Researcher: The site centres on a methionine on a helix of the target, a GCN5-related N-acetyltransferase from Paenibacillaceae. The binder is a nanobody, and both chains are numbered sequentially, with no antibody numbering scheme.

Target: MSIPNLLVREAVKEDIPFLIELNDQFNGVRRSREEVETDLFNGREVIVVAVMEERVVGFACGQIYKSFCYAEHQAEITEMYIQESTRRNGLAGMMIERLEGIFNHSGVKHIKILTGNKNAKAIKTYENAGYDREDEFVFAKELK

Starting design: EVQLVESGGGLVQAGGSLRLSCVASGITLGNKAHAWYRQPPGNERDWVATISRWGIMYADSVKGRFTVSRDNAKNTLYLQMNSLEPEDTATYYCWDNRNDIWGQGTLVTVSS

The predicted pose of the binder on its target:
């Protein structure tokens, strides 16, 4: 029986309506409940949520993967969003820490995260959490 | 193995003070997020305070009366509770965010 008016935890099925709304706010993508439910329970994604006063106010997503090039598992934090009105409470940092704990228990030693180069708030959050900027570019292409 | 052990609870008269301790083993508290929660008898567990590298936050009901701190040399989290009221009666738990680990709790009873 979980509690309370401020908490970070792993996502559960009951969070789906909040996750759909938050994702729409963050990425401009609205998924159906059925689609999200299917992906959430069939995927390898790790999702944590920030809860404030019994409302889910943020989420963070991570992927754990293995490459033949490295002995340890690797991870990426692929999404990070908190509603603007609640950003002052350190919740983003707590979600990052919780993902790091989950990743560490899975044998991960290297974590990466991408953010826009103009997103000064996100950049500061990640640097304060101990992440270093990489001197690399991200290239993307849509396939037919 | 990560463990958190609370102590310092007990019976105190209204207006009194207590300091709770939470000793961590298997992890270093460092500057990571840790929190105190409390569970009043017959009620759900409520958030009390959080300490992290981004600052300290308190529930409105305890602001100005409770202070959270930590001593990294002793790997111990503290909750200083002043001006205690009967409504503060609860089992108090410490929590480690990174590993989602809870202590066993320490009972605080505040009498009129």
């Amino acid at each position: 029986m979980s509690i309370p008016n401020l908490l970070v935890r792993e996502a559960v099925k009951e969070d789906i309506p909040f996750l759909i709304e938050l994702n729409d706010q963050f990425n401009g993508v609205r998924r159906s409940r059925e689609e999200v439910e299917t992906d959430l329970f069939n995927g390898r994604e790790v999702i944590v949520v920030a809860v404030m006063e019994e409302r889910v106010v943020g989420f963070a997503c991570g992927q754990i993967y293995k490459s033949f090039c490295y002995a340890e598992h690797q991870a990426e934090i692929t999404e990070m969003y908190i509603q603007e009105s609640t950003r002052r409470n350190g919740l983003a940092g707590m979600m990052i820490e919780r993902l790091e704990g989950i990743f560490n228990h899975s044998g991960v030693k290297h974590i990466k995260i991408l953010t826009g180069n103009k997103n000064a708030k996100a950049i500061k959050t990640y640097e304060n959490a101990g992440y270093d900027r990489e001197d690399e570019f991200v290239f993307a292409k849509e396939l037919k | 193995e990560v463990q958190l052990v609370e102590s310092g609870g007990g019976l105190v008269q209204a207006g009194g003070s207590l300091r709770l301790s939470c000793v961590a083993s298997g992890i270093t508290l460092g500057n990571k997020a840790h929190a105190w929660y409390r569970q009043p008898p017959g009620n759900e567990r409520d958030w009390v305070a959080t300490i992290s590298r981004w600052g300290i936050m308190y529930a409105d009901s305890v602001k100005g009366r409770f202070t959270v701190s930590r001593d990294n040399a002793k790997n111990t989290l503290y909750l200083q509770m002043n001006s205690l009221e009967p409504e503060d009666t609860a089992t108090y738990y410490c929590w480690d965010n990174r590993n989602d680990i809870w202590g066993q709790g320490t009972l605080v009873t505040v009498s009129s």

How do they fit together?

Modeller: Every structure and outcome here is a prediction, with no affinity measurement behind it. That methionine is the target's Met94, and the binder's Thr50, Trp95 and Asn97 gather around it. CDR1 meets the target's Glu97, while CDR3 follows the helix towards His105. The framework residues Tyr37 and Trp47 reach Leu6 on a target strand.

Researcher: Is predicted binding enhanced by D100E?

Modeller: No, diminished. The binder's Asp100, in CDR3, lies against the target's Arg98 and forms a salt bridge with it. Glutamate keeps the charge, yet the variant has no reliable placement on the target. The extra methylene may put the carboxylate beyond the best position for pairing.

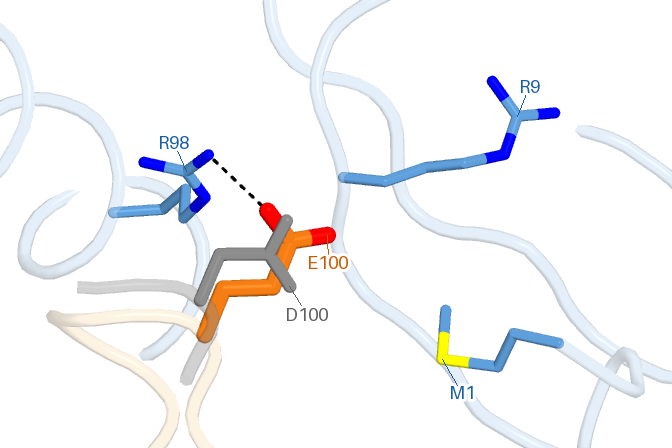
D100E near the target's Met1, Arg9 and Arg98, with the old side chain gray, the new one orange and target residues blue. In every panel, a dashed line is a polar contact in that particular model; some don't hold up in repeat predictions, and the text doesn't count them.

Researcher: Evaluate N97Y: better binder, worse binder, or equivalent?

Modeller: A worse binder, as modelled. Asn97, also in CDR3, rests on the target's Met94 and hydrogen-bonds to both the Met94 backbone and Glu97. With tyrosine, the binding arrangement becomes uncertain. A large ring probably cannot reproduce what a compact amide does so close to the helix.

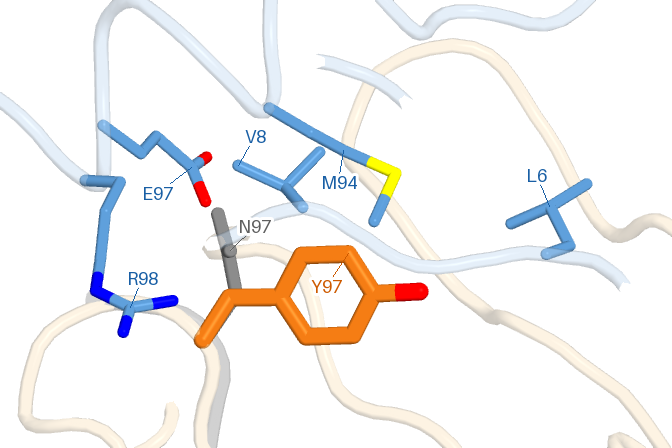
N97Y laid onto the earlier design's pose, with the target's Leu6, Val8, Met94, Glu97 and Arg98.

Researcher: Does D100L improve binding, or is it a liability?

Modeller: It's a predicted liability. Leucine branches like aspartate but has no charge, so it cannot form the salt bridge to the target's Arg98. No dependable complex emerges, which suggests that hydrophobic contact is a poor substitute here.

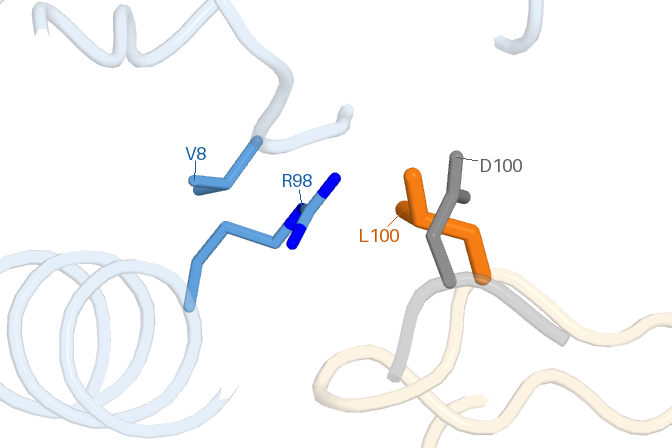
D100L beside the target's Val8 and Arg98.

Researcher: Claim: the D100R variant is a better binder than the working design, which is still the starting sequence. Agree or disagree?

Modeller: Disagree; it's expected to bind worse. The mutation puts a positive charge where aspartate pairs with the target's positive Arg98, and the nanobody's position is left in doubt. Repulsion could contribute, although the glutamate and leucine results suggest that losing the short acid is enough.

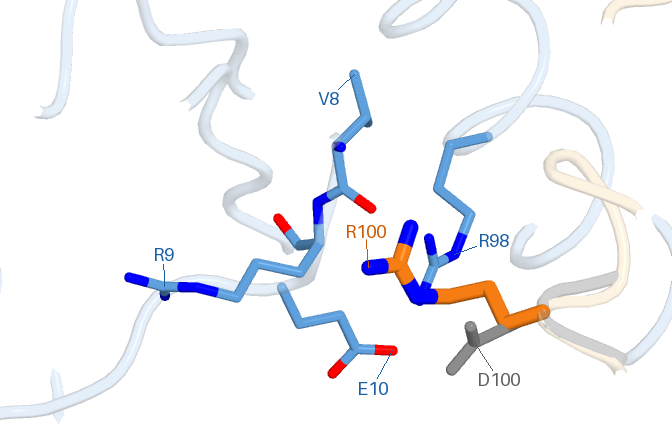
D100R laid onto the earlier design's pose, with the target's Val8, Arg9, Glu10 and Arg98.

Researcher: What is your best estimate of whether R98D strengthens, weakens or preserves binding?

Modeller: Weakens, by this estimate. This is the binder's own Arg98, in CDR3, which lies along the target's Glu97 and Gly101. The aspartate variant gives no trustworthy pose. A short acid would cover less of the helix and bring negative charge near the target's Glu97 and Glu100.

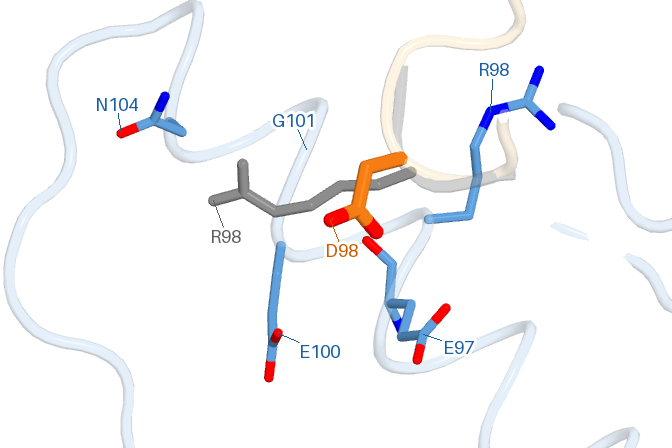
R98D laid onto the earlier design's pose, with the target's Glu97, Arg98, Glu100, Gly101 and Asn104.

Researcher: Does A33Y enhance binding?

Modeller: No, the prediction is diminished binding. Ala33, in CDR1, makes a backbone hydrogen bond to the target's Glu97, so its main chain sits close to the helix. Tyrosine leaves the complex poorly defined, plausibly because there is too little room for the ring.

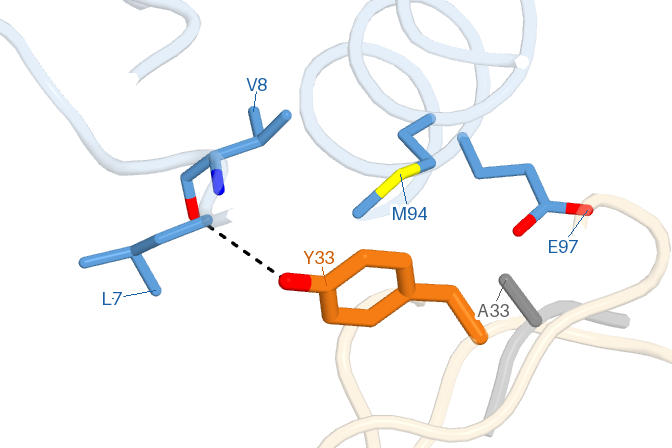
A33Y among the target's Leu7, Val8, Met94 and Glu97.

Researcher: Is the N97D design better, worse or equivalent?

Modeller: Worse, according to the prediction, and without a convincing docked arrangement. Aspartate has nearly the shape of asparagine but lacks the amide NH2, which can donate hydrogen bonds to the target's Met94 backbone and Glu97. It would also place a negative charge beside that glutamate. Matching the size seems insufficient.

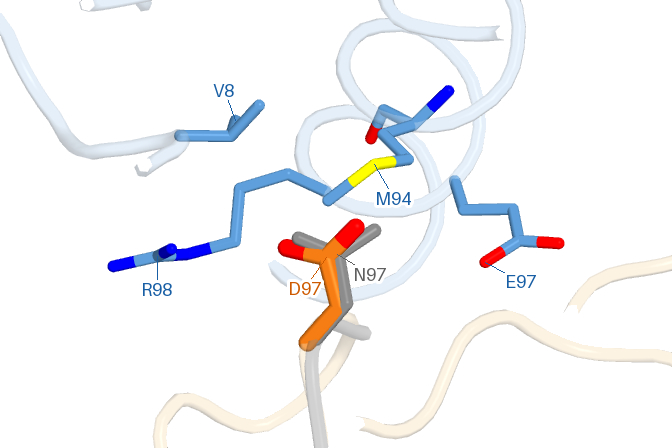
N97D laid onto the earlier design's pose, with the target's Val8, Met94, Glu97 and Arg98.

Researcher: Is N97W an improvement or a liability?

Modeller: A liability, as computed. Tryptophan does carry a hydrogen-bond donor, but on a bulky, rigid ring that is unlikely to reach the target's Met94 backbone and Glu97 as asparagine does. The variant finds no settled position, and the starting sequence remains the working design.

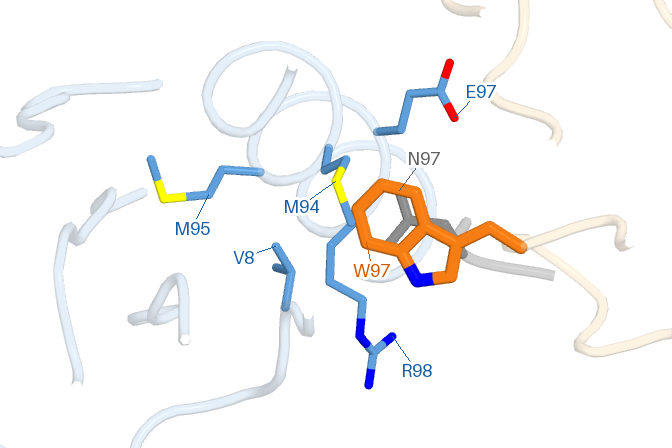
N97W among the target's Val8, Met94, Met95, Glu97 and Arg98.

Researcher: Suppose I claim that A33S binds better than the working design. Do you agree?

Modeller: Agree, it's predicted to bind far better. Serine keeps alanine's backbone hydrogen bond to the target's Glu97, adds a side-chain hydrogen bond to the same residue, and touches Met94. A hydroxyl appears small enough to fit and well placed to meet the carboxylate. The working design now carries A33S.

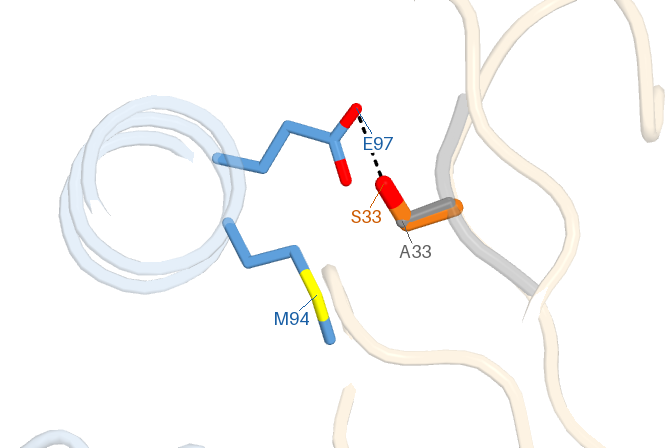
A33S beside the target's Met94 and Glu97.

Researcher: Would you estimate that R98Y strengthens, weakens or preserves binding?

Modeller: Strengthens it greatly, by this estimate. In the working design, the binder's Arg98 contacts only the target's Gly101, whereas tyrosine spreads across Glu97, Glu100 and Gly101. Glycine has no side chain, so it probably leaves a shallow patch that suits a flat ring. Elsewhere, the binder's Trp54 gains contact with Met94, and its Asn99 gains a hydrogen bond to His105. R98Y joins A33S in the working design.

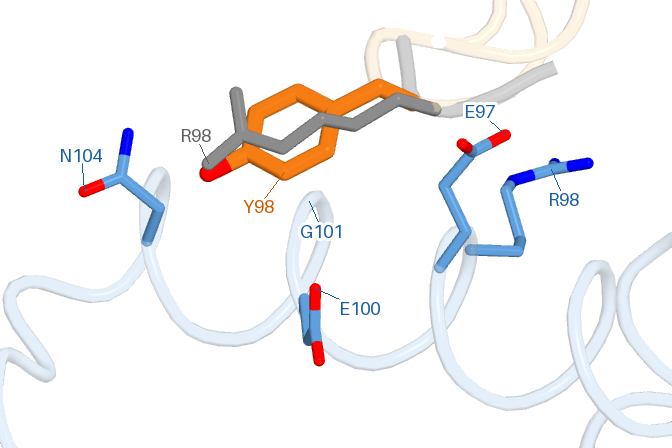
R98Y with the target's Glu97, Arg98, Glu100, Gly101 and Asn104.

Researcher: Is binding enhanced by S33H?

Modeller: No, it is sharply diminished in the prediction. Serine touches the target's Met94 and holds Glu97 through both backbone and side chain, while histidine yields no credible pose. Histidine can hydrogen-bond too, so size is the likelier problem, as with tyrosine at this position.

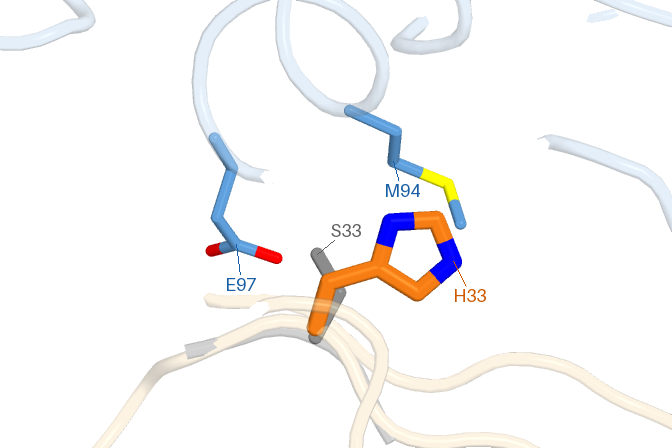
S33H laid onto the earlier design's pose, with the target's Met94 and Glu97.

Researcher: Evaluate N97W on the current working design: better, worse or equivalent?

Modeller: A far worse binder, as modelled. Asn97 still hydrogen-bonds to the target's Met94 backbone and Glu97 in this background, and with tryptophan the placement is again unreliable. The gains at binder positions 33 and 98 do not appear to make this site any more tolerant of bulk.

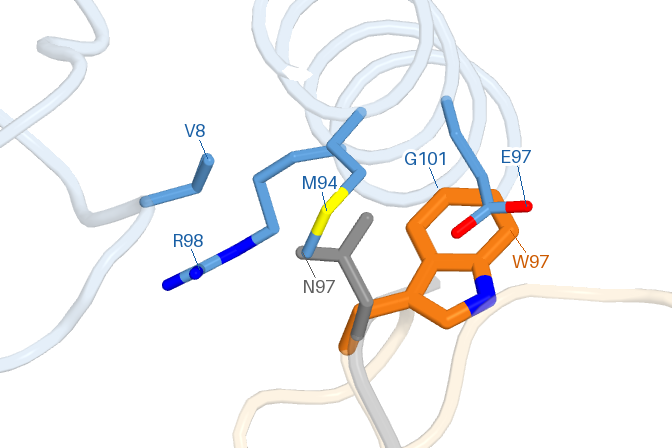
N97W laid onto the earlier design's pose, with the target's Val8, Met94, Glu97, Arg98 and Gly101.

Researcher: Does Y98L help binding, or is it a liability?

Modeller: It's a large predicted liability. Leucine touches the same target residues as tyrosine, Glu97, Glu100 and Gly101, so its own contacts don't explain the drop. Next door, however, the binder's Asn99 loses both its hydrogen bond and its packing with His105. The ring may help hold this stretch of CDR3 against the helix in a way that leucine cannot.

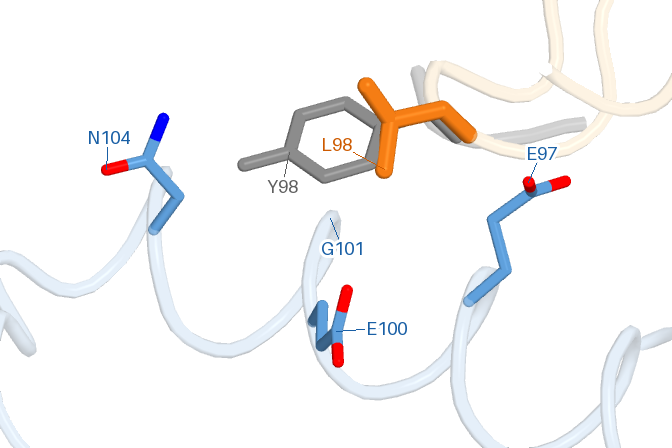
Y98L with the target's Glu97, Glu100, Gly101 and Asn104.

Researcher: Claim: N97V binds better than the working design. Agree or disagree?

Modeller: Disagree; the prediction has it binding worse. Valine gives up the hydrogen bonds to the target's Met94 backbone and Glu97, and leans on the target's Arg98 instead.

The surrounding contacts also shift. The binder's Arg53 gains a salt bridge to Glu97, and Trp54 picks up Glu97 and Asn128. But Lys32 loses Glu97, and both Ser33 and Trp54 lose Met94. The new contacts apparently fail to repay the loss of the amide and of the packing around the methionine.

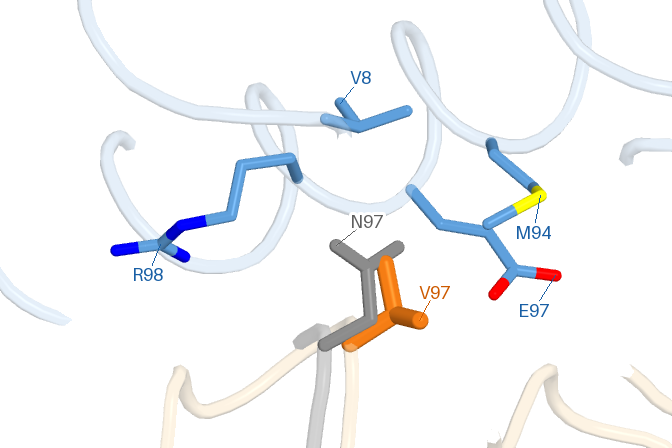
N97V among the target's Val8, Met94, Glu97 and Arg98.

Researcher: What is your estimate for H34Q: strengthens, weakens or preserves?

Modeller: Strengthens, by this estimate. Neither histidine nor glutamine at this CDR1 position makes a lasting contact with the target. The difference shows at the binder's Asn97, which now nestles against the target's Met94 and Arg98. The effect is presumably indirect, perhaps through how CDR3 settles, but the contacts don't reveal the mechanism. H34Q is kept.

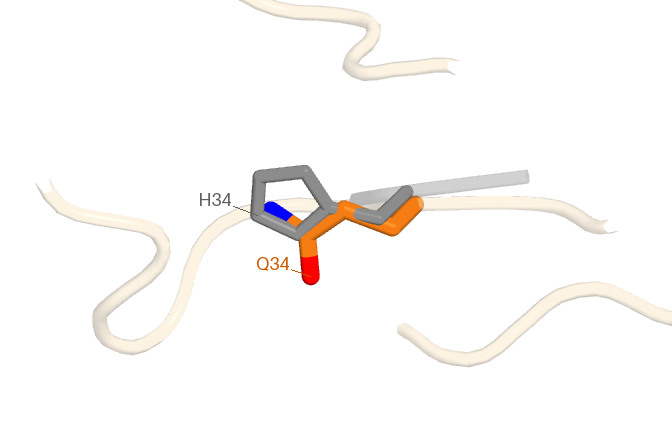
H34Q in close-up, with no target residue near enough to be drawn.

Researcher: Which design comes out best overall?

Modeller: The one carrying A33S, H34Q and R98Y. It is predicted to bind far better than the starting design, and its modelled interface is a confident one.

Final design: EVQLVESGGGLVQAGGSLRLSCVASGITLGNKSQAWYRQPPGNERDWVATISRWGIMYADSVKGRFTVSRDNAKNTLYLQMNSLEPEDTATYYCWDNYNDIWGQGTLVTVSS

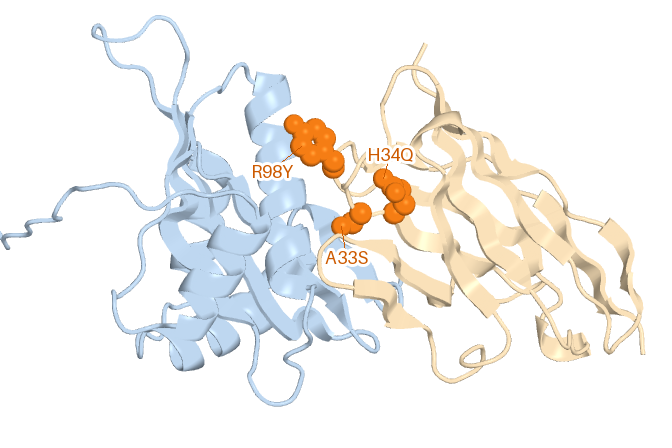
The whole final complex, with the target pale blue, the binder pale orange and the side chains that differ from the start as orange spheres.

Researcher: So what does this target want from a binder?

Modeller: The predictions favor a close fit around the target's Met94 and Glu97, supplied by small polar side chains: serine at binder position 33 and asparagine at 97. They favor tyrosine at 98, lying over the target's Gly101, with Asn99 reaching His105. At 100 they favor aspartate, paired with the target's Arg98. Glutamine is preferred to histidine at 34, just off the interface.

The binder's Thr50, Trp54 and Trp95 complete the cover over Met94, while Tyr37 and Trp47 hold Leu6, though none of these mutations tests them.

The predictions disfavor rings at 33 and 97, and an acid or valine in place of the amide at 97. They also go against aspartate or leucine at 98, and against lengthening, neutralizing or reversing the acid at 100.